Editing a minibinder against a peptidyl-prolyl cis-trans isomerase

The target is a peptidyl-prolyl cis-trans isomerase from the Patescibacteria group, or possibly one domain of it.

Target sequence: MEAITDGQFDELKSEPIIPSSLGIEILVPGSGEAVKIGDRVKVNYSGSFLDGEEFDSNWNKGNPFIFPGGAGYVIKGWDFGLIGMRVGEKRKLTVPPELGYGVTGTPGGLIPPNATLVFEVELLGINNQ

Starting binder sequence: MKVRSRVERVGNIYSFQVRVERDEEEEDEEEDFEVLYELAKEAIREEIEKLADVLSDEDLIRLYNSLEEPGNIKIMGSGGGRVNFILQVRVQ

Modelled complex:
Amino acid sequence: MEAITDGQFDELKSEPIIPSSLGIEILVPGSGEAVKIGDRVKVNYSGSFLDGEEFDSNWNKGNPFIFPGGAGYVIKGWDFGLIGMRVGEKRKLTVPPELGYGVTGTPGGLIPPNATLVFEVELLGINNQ
Amino acid sequence: MKVRSRVERVGNIYSFQVRVERDEEEEDEEEDFEVLYELAKEAIREEIEKLADVLSDEDLIRLYNSLEEPGNIKIMGSGGGRVNFILQVRVQ
């Protein structure tokens, strides 16, 4: 089945191409199974601008964020940046605007247009693990 | 669960934001992403319905199609027992 053309069979493709503009740094390694596309992931995170001003965090709040990873429910920087994480791993993601909220930003202006965002993300579990 | 929504238009872009917040009494329950997502989707649908009298049929169809397309609703943040969902749609 490797002779399947890109146009019709991209839906069967199992490994995404990570954009080179996405900054990924592993701060703490993890272990066990790696996150795959569609896995339900449980994370703690903080998000800040390049100057260090924090705009959001669930750190130390007891309510981890749970969602299907790599499935388009979060900004592209997270969809790409969380794949391959293992439980216990912490990553620093530097997300350029095209992988974040783009030229629009968010309603109310919390994330301004063309913002580069820095996240620290800790993987707490995979698929109710 | 408390659900709050708002809509904003800048130029030709409609931005829908929905905040889904867990009641304090439910603090220790693990949230089910699919439940929160569907609550947000329904709230956005209600906001679109409010626009039915002021948008063309073409623009309304564009909003509804975008709402139903998997992956168009994004999560903006999650903290303190709350999740923020955003849908942004360019219209004519």

Every structure described here, and every gain, loss or lack of change, is a computed estimate rather than a measurement.

1. The first variant is S78A/I86L. Binder loop residue S78 hydrogen-bonds through its backbone to target Y45 and D56 and rests on F65, while I86, in strand 4, touches target T106 and P107. Against the target, S78A/I86L makes for a better predicted binder, and it becomes the current lead. A78 keeps the Y45 and F65 contacts but loses D56, and L86 additionally reaches target Y101. Improved nonpolar packing is a plausible cause, though neither edit is tested alone.

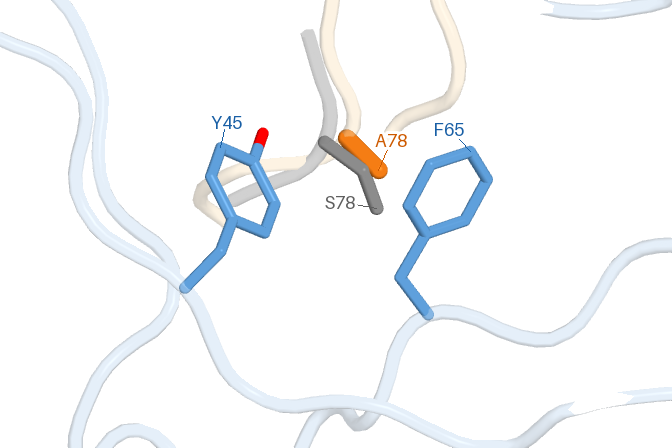
S78A with target Y45 and F65, showing the old side chain in gray, the new one in orange and target residues in blue. In every panel, a dashed line is a polar contact in that particular model; a bond that most other predictions lack is treated as absent in the text.

2. I75V shortens a strand 3 residue that lies against target F65 and V74 and shares a backbone hydrogen bond with target Y73. Once I75V is made, the predicted interaction is greatly strengthened, and the edit is carried forward. Valine keeps these contacts and adds a backbone bond to target Y101, while binder F33 now meets target F65. Removing one carbon probably lets the binder settle more snugly against this aromatic patch.

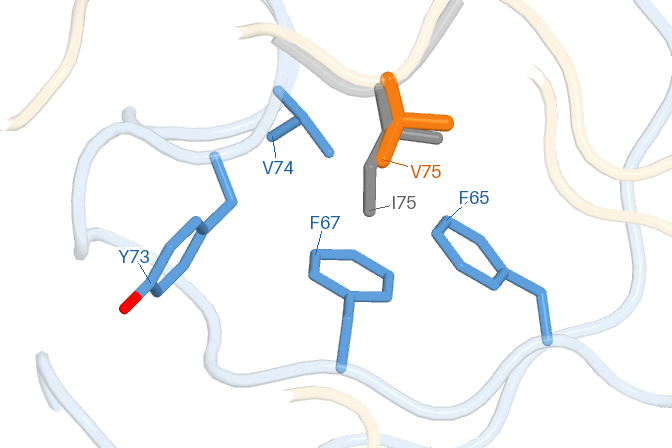
I75V with target F65, F67, Y73 and V74.

3. Q17L/V75I replaces Q17, which touches target P107 from strand 2, and restores isoleucine beside target F65 and V74. The pair is flagged for a large predicted loss of affinity and is dropped. L17 has no lasting contact, and although I75 reaches target F67, binder F33 loses target F65. This mirrors the previous variant and suggests that isoleucine fits less well, though Q17L may add to the cost.

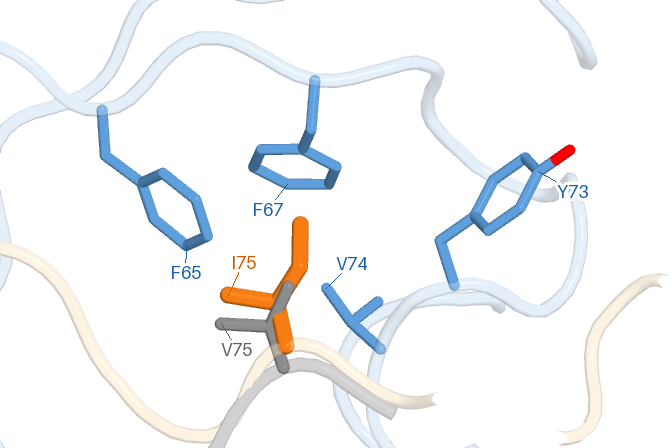
V75I with target F65, F67, Y73 and V74.

4. Y37F/G77S/G79S edits Y37, which leans on target Y73 from helix 1, and two glycines, in strand 3 and the following loop, that skim the target around Y45 and D56. With these edits, the binder is predicted to grip the target better, and all three join the current lead. Both serines hydrogen-bond to target D56, S79 touches target N58, and F37 stays on Y73. Hydroxyls suit a carboxylate, which may outweigh binder V75 losing its contacts with target V74 and Y101.

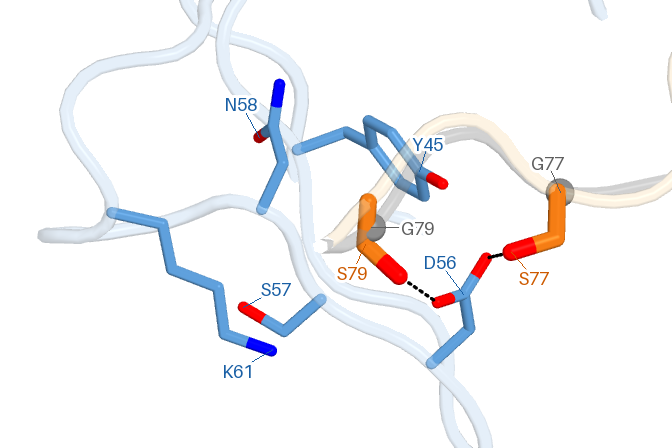
G77S and G79S with target Y45, D56, S57, N58 and K61.

5. In Q17A/F33L/Q88N, the original Q17 touches target P107, F33 in helix 1 nestles among target F65, F67, P68 and Y73, and Q88 in strand 4 hydrogen-bonds to the backbone of target G105. As a variant of the current lead, this is a far weaker predicted binder. A17 still touches P107, but L33 keeps only F67 and Y73, and N88 trades its bond for contact with target T104. The smaller side chains at 33 and 88 probably fall short of their partners.

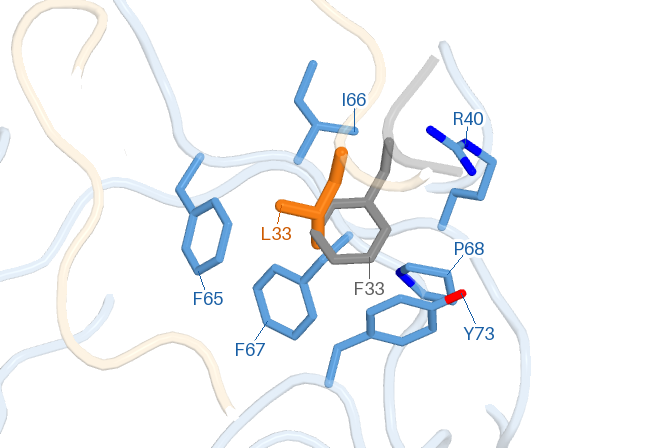
F33L with target R40, F65, I66, F67, P68 and Y73.

6. I13A/E34D/I73Q alters the salt bridge from E34, in helix 1, to target R40. Binder I13, in strand 2, only grazes target T104, as loop residue I73 does target G72 and Y73. The edits make for a much worse binder in the prediction. D34 keeps the charge but loses the bridge, and A13 and Q73 make little or no contact. Aspartate may be too short, although losing two isoleucines could also matter.

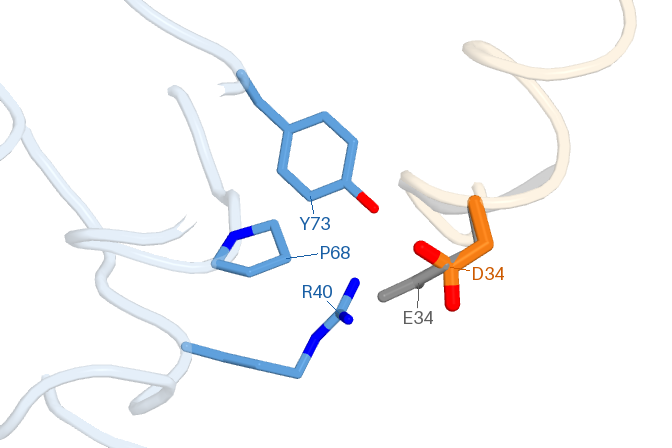
E34D with target R40, P68 and Y73.

7. E34S/V75F/S77M replaces the binder's partners for target R40, F65 and D56, respectively. Once these edits are made, the modelled interaction is badly undermined. F75 touches target F65 and V74, and M77 reaches target W78 and F119, but the salt bridge and the serine's hydrogen bond disappear, and binder K74 loses target V74. The added hydrophobic bulk apparently cannot repay the lost polar bonds.

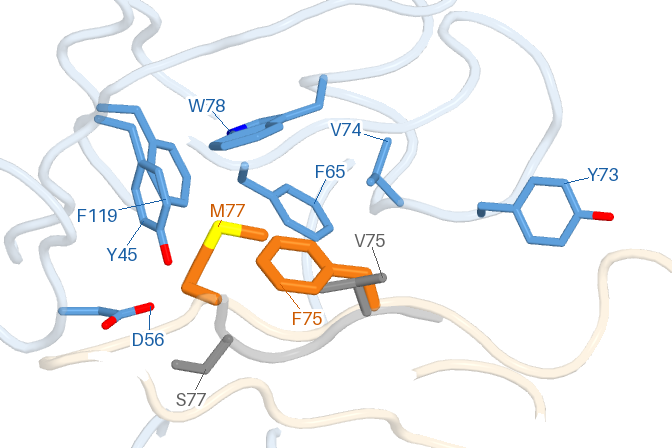
V75F and S77M with target Y45, D56, F65, Y73, V74, W78 and F119.

8. E8R/I13N/A78Q changes E8, which brushes target P107 and G108 from strand 1, along with I13 near target T104 and A78 on target Y45 and F65. The prediction flags a large loss of affinity. R8 rests on P107, N13 remains marginal, and Q78 adds hydrogen bonds to target N58 and N63. However, binder K74 loses its bond to target G72, and binder S79 leaves N58. Accommodating glutamine may disturb its neighbors.

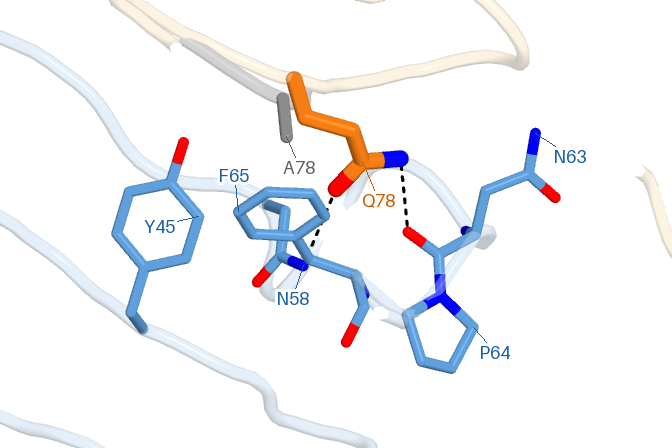
A78Q with target Y45, N58, N63, P64 and F65.

9. E8D/K74E edits the lightly engaged E8 together with K74, a strand 3 residue that lies against target V74 and hydrogen-bonds to the backbone of target G72 and V74. With this pair, the binder is expected to grip far less well. D8 has no stable contact, and E74 loses both bonds. A likely reason is that lysine can donate hydrogen bonds to backbone carbonyls, whereas a glutamate side chain cannot.

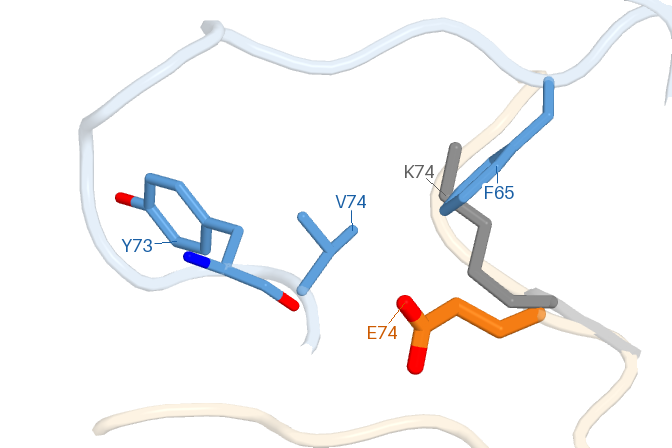
K74E with target F65, Y73 and V74, the old binder laid onto the new pose.

10. D32Q/E34H/V75E changes loop residue D32, which has no regular partner, E34, paired with target R40, and V75, on target F65 and Y73. Relative to the current lead, this variant is computed to bind far more weakly. It cannot be placed reliably on the target, so its contacts are unknown. Putting a charge on a nonpolar patch and removing the acid opposite R40 are both plausible costs.

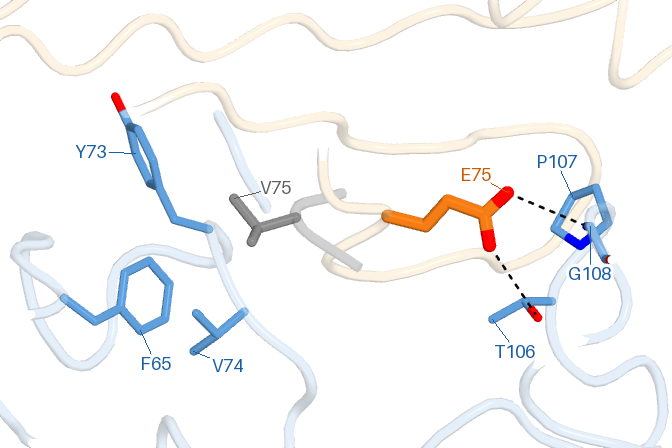
V75E with target F65, Y73, V74, T106, P107 and G108.

11. D28R/D57E edits binder residues in a loop and in helix 2, neither in sustained contact with the target. The pair makes for an essentially unchanged predicted binder, and the current lead stays. Neither new residue engages the target, which probably explains why even a charge reversal is tolerated.

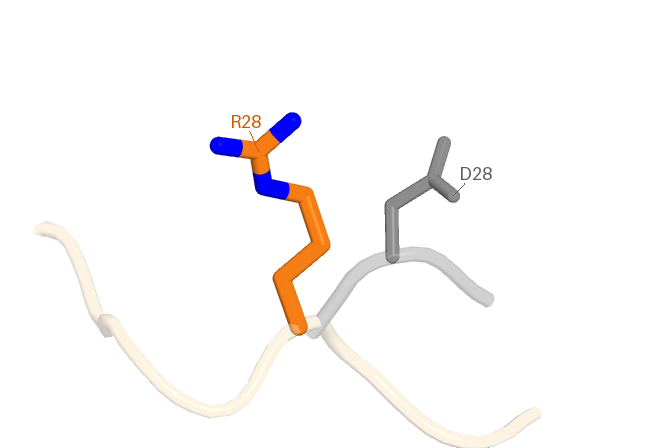
D28R, with no target residue near enough to draw.

12. F33L/F37M/Q88E replaces the two helix 1 rings, which together cover target F65, F67, P68 and Y73, and the glutamine bonded to target G105. Once the edits are made, the predicted interaction is sharply weakened. The binder shifts: L33 loses P68 and Y73, M37 stays on Y73, and E88 no longer bonds to G105. Binder K74 also loses both hydrogen bonds. The rings and the amide may together help hold the binder in register.

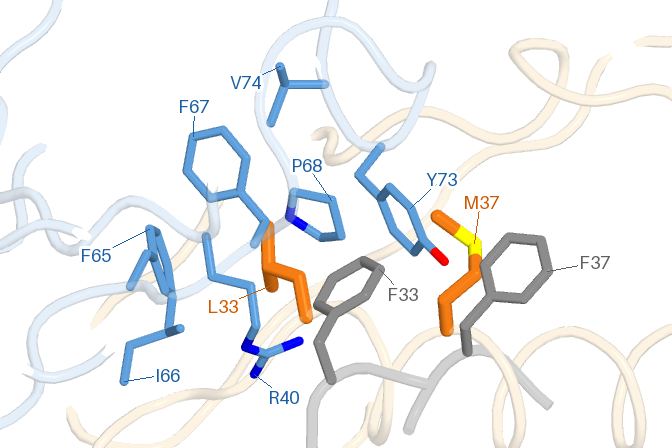
F33L and F37M with target R40, F65, I66, F67, P68, Y73 and V74.

13. I13T/F33W changes I13, at the fringe near target T104, and F33, seated among target F65, F67, P68 and Y73. The pair is flagged for a steep fall in predicted affinity. No dependable binding geometry emerges, so contacts cannot explain the result. Tryptophan may be too large for the site, but an effect of I13T cannot be excluded.

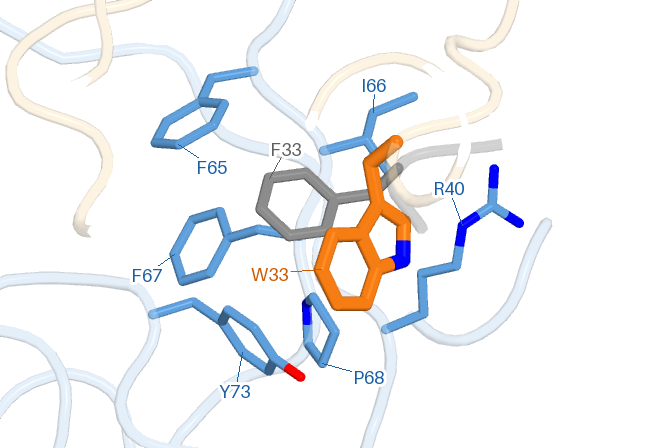
F33W with target R40, F65, I66, F67, P68 and Y73.

14. V75L/M76E/Q88E edits V75 on target F65 and Y73, its strand neighbor M76 on target T106, and Q88, bonded to target G105. With these edits, the modelled grip is far worse. The binder's placement is uncertain, leaving only conjecture: leucine may fit poorly where valine sits, and the two new acids replace residues whose partners are uncharged.

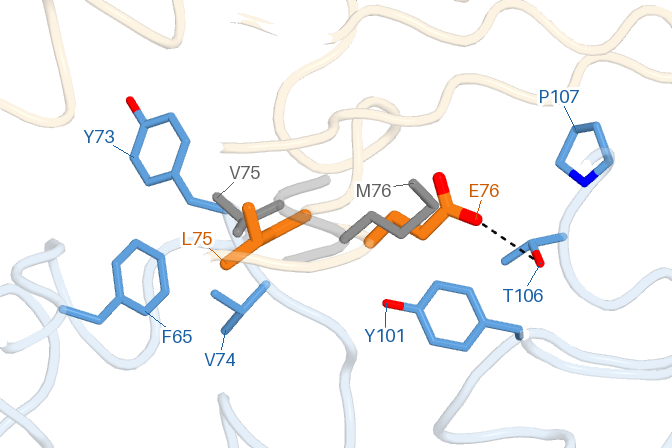
V75L and M76E with target F65, Y73, V74, Y101, T106 and P107.

15. E31M/I73L changes two binder loop residues, E31 with no consistent contact and I73 just brushing target G72 and Y73. This variant is predicted to bind about as well as the current lead, which is retained. The new residues are equally peripheral. Binder K74 loses its bond to target G72 but gains packing against target Y73 and I75, changes that may offset each other.

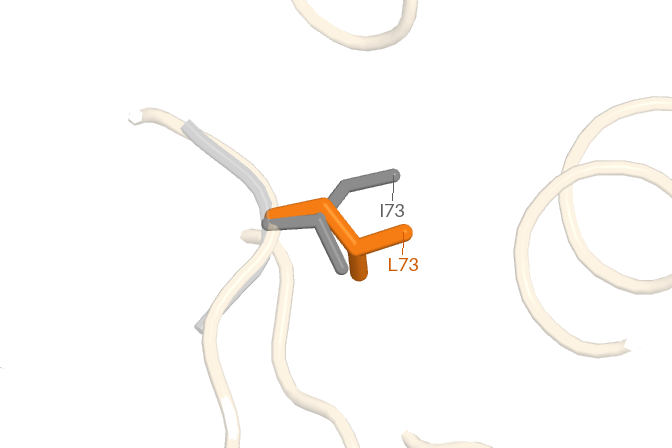
I73L, with no target residue near enough to draw.

16. D32V/E34F/A78V replaces the unengaged D32, the E34 that pairs with target R40, and A78 on target Y45 and F65. Against the target, the edits make for a worse predicted binder. V32 stays free, and F34 exchanges the salt bridge for packing on target P68 and Y73. V78 keeps alanine's contacts, but binder S79 loses target N58. The new ring may only partly compensate for the missing charge pair.

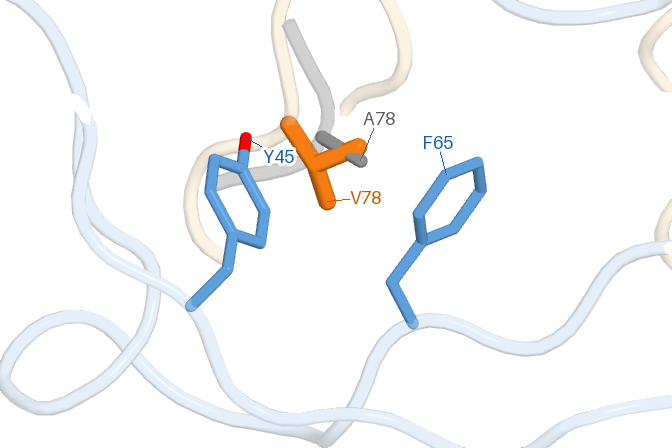
A78V with target Y45 and F65.

17. D32I/S77A/G80S edits two loop residues without regular partners, plus S77, which hydrogen-bonds to target D56. Once these edits are made, the computed interaction is weakened. I32 remains free, S80 only skims target K61 and N63, and A77 loses the bond. The missing hydroxyl is the likeliest cause, even though binder V75 regains target V74 and Y101.

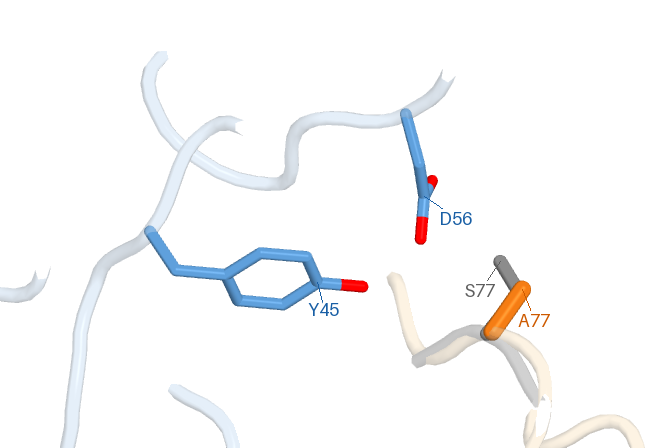
S77A with target Y45 and D56.

The best design overall is variant 4, which carries Y37F/I75V/G77S/S78A/G79S/I86L and is predicted to bind far better than the starting design.

Final binder sequence: MKVRSRVERVGNIYSFQVRVERDEEEEDEEEDFEVLFELAKEAIREEIEKLADVLSDEDLIRLYNSLEEPGNIKVMSASGGRVNFLLQVRVQ

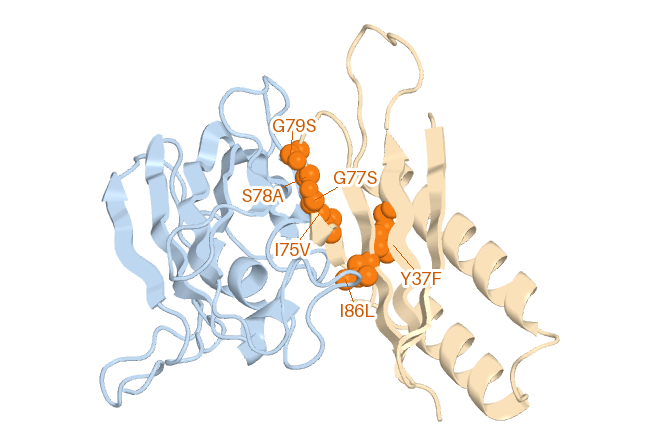
The final complex, with the target pale blue, the binder pale orange and side chains that differ from the start as orange spheres.

The predictions favor a binder that lays strand 3 and the following loop closely along the target. Valine at 75, on target F65 and backbone-bonded to target Y73, has the clearest support, since the other preferences come from combined edits. Around it, the favored binder residues are lysine at 74 for the backbone of target G72 and V74, methionine at 76 on target T106, serines at 77 and 79 for target D56, and a small alanine at 78 beside target Y45 and F65.

In helix 1, the predictions favor phenylalanines at 33 and 37 against the target's aromatic patch, and a glutamate at 34 long enough to reach target R40. On the other flank, binder S15, Q17 and L86 cover target P107, and the amide of Q88 bonds to target G105. Peripheral positions 28, 31 and 57 appear tolerant. The changes to avoid are those seen in weaker predicted binders: more bulk at 75 or 78, a smaller or larger side chain at 33, acids at 74, 75, 76 or 88, and loss of the polar bonds to target R40 and D56.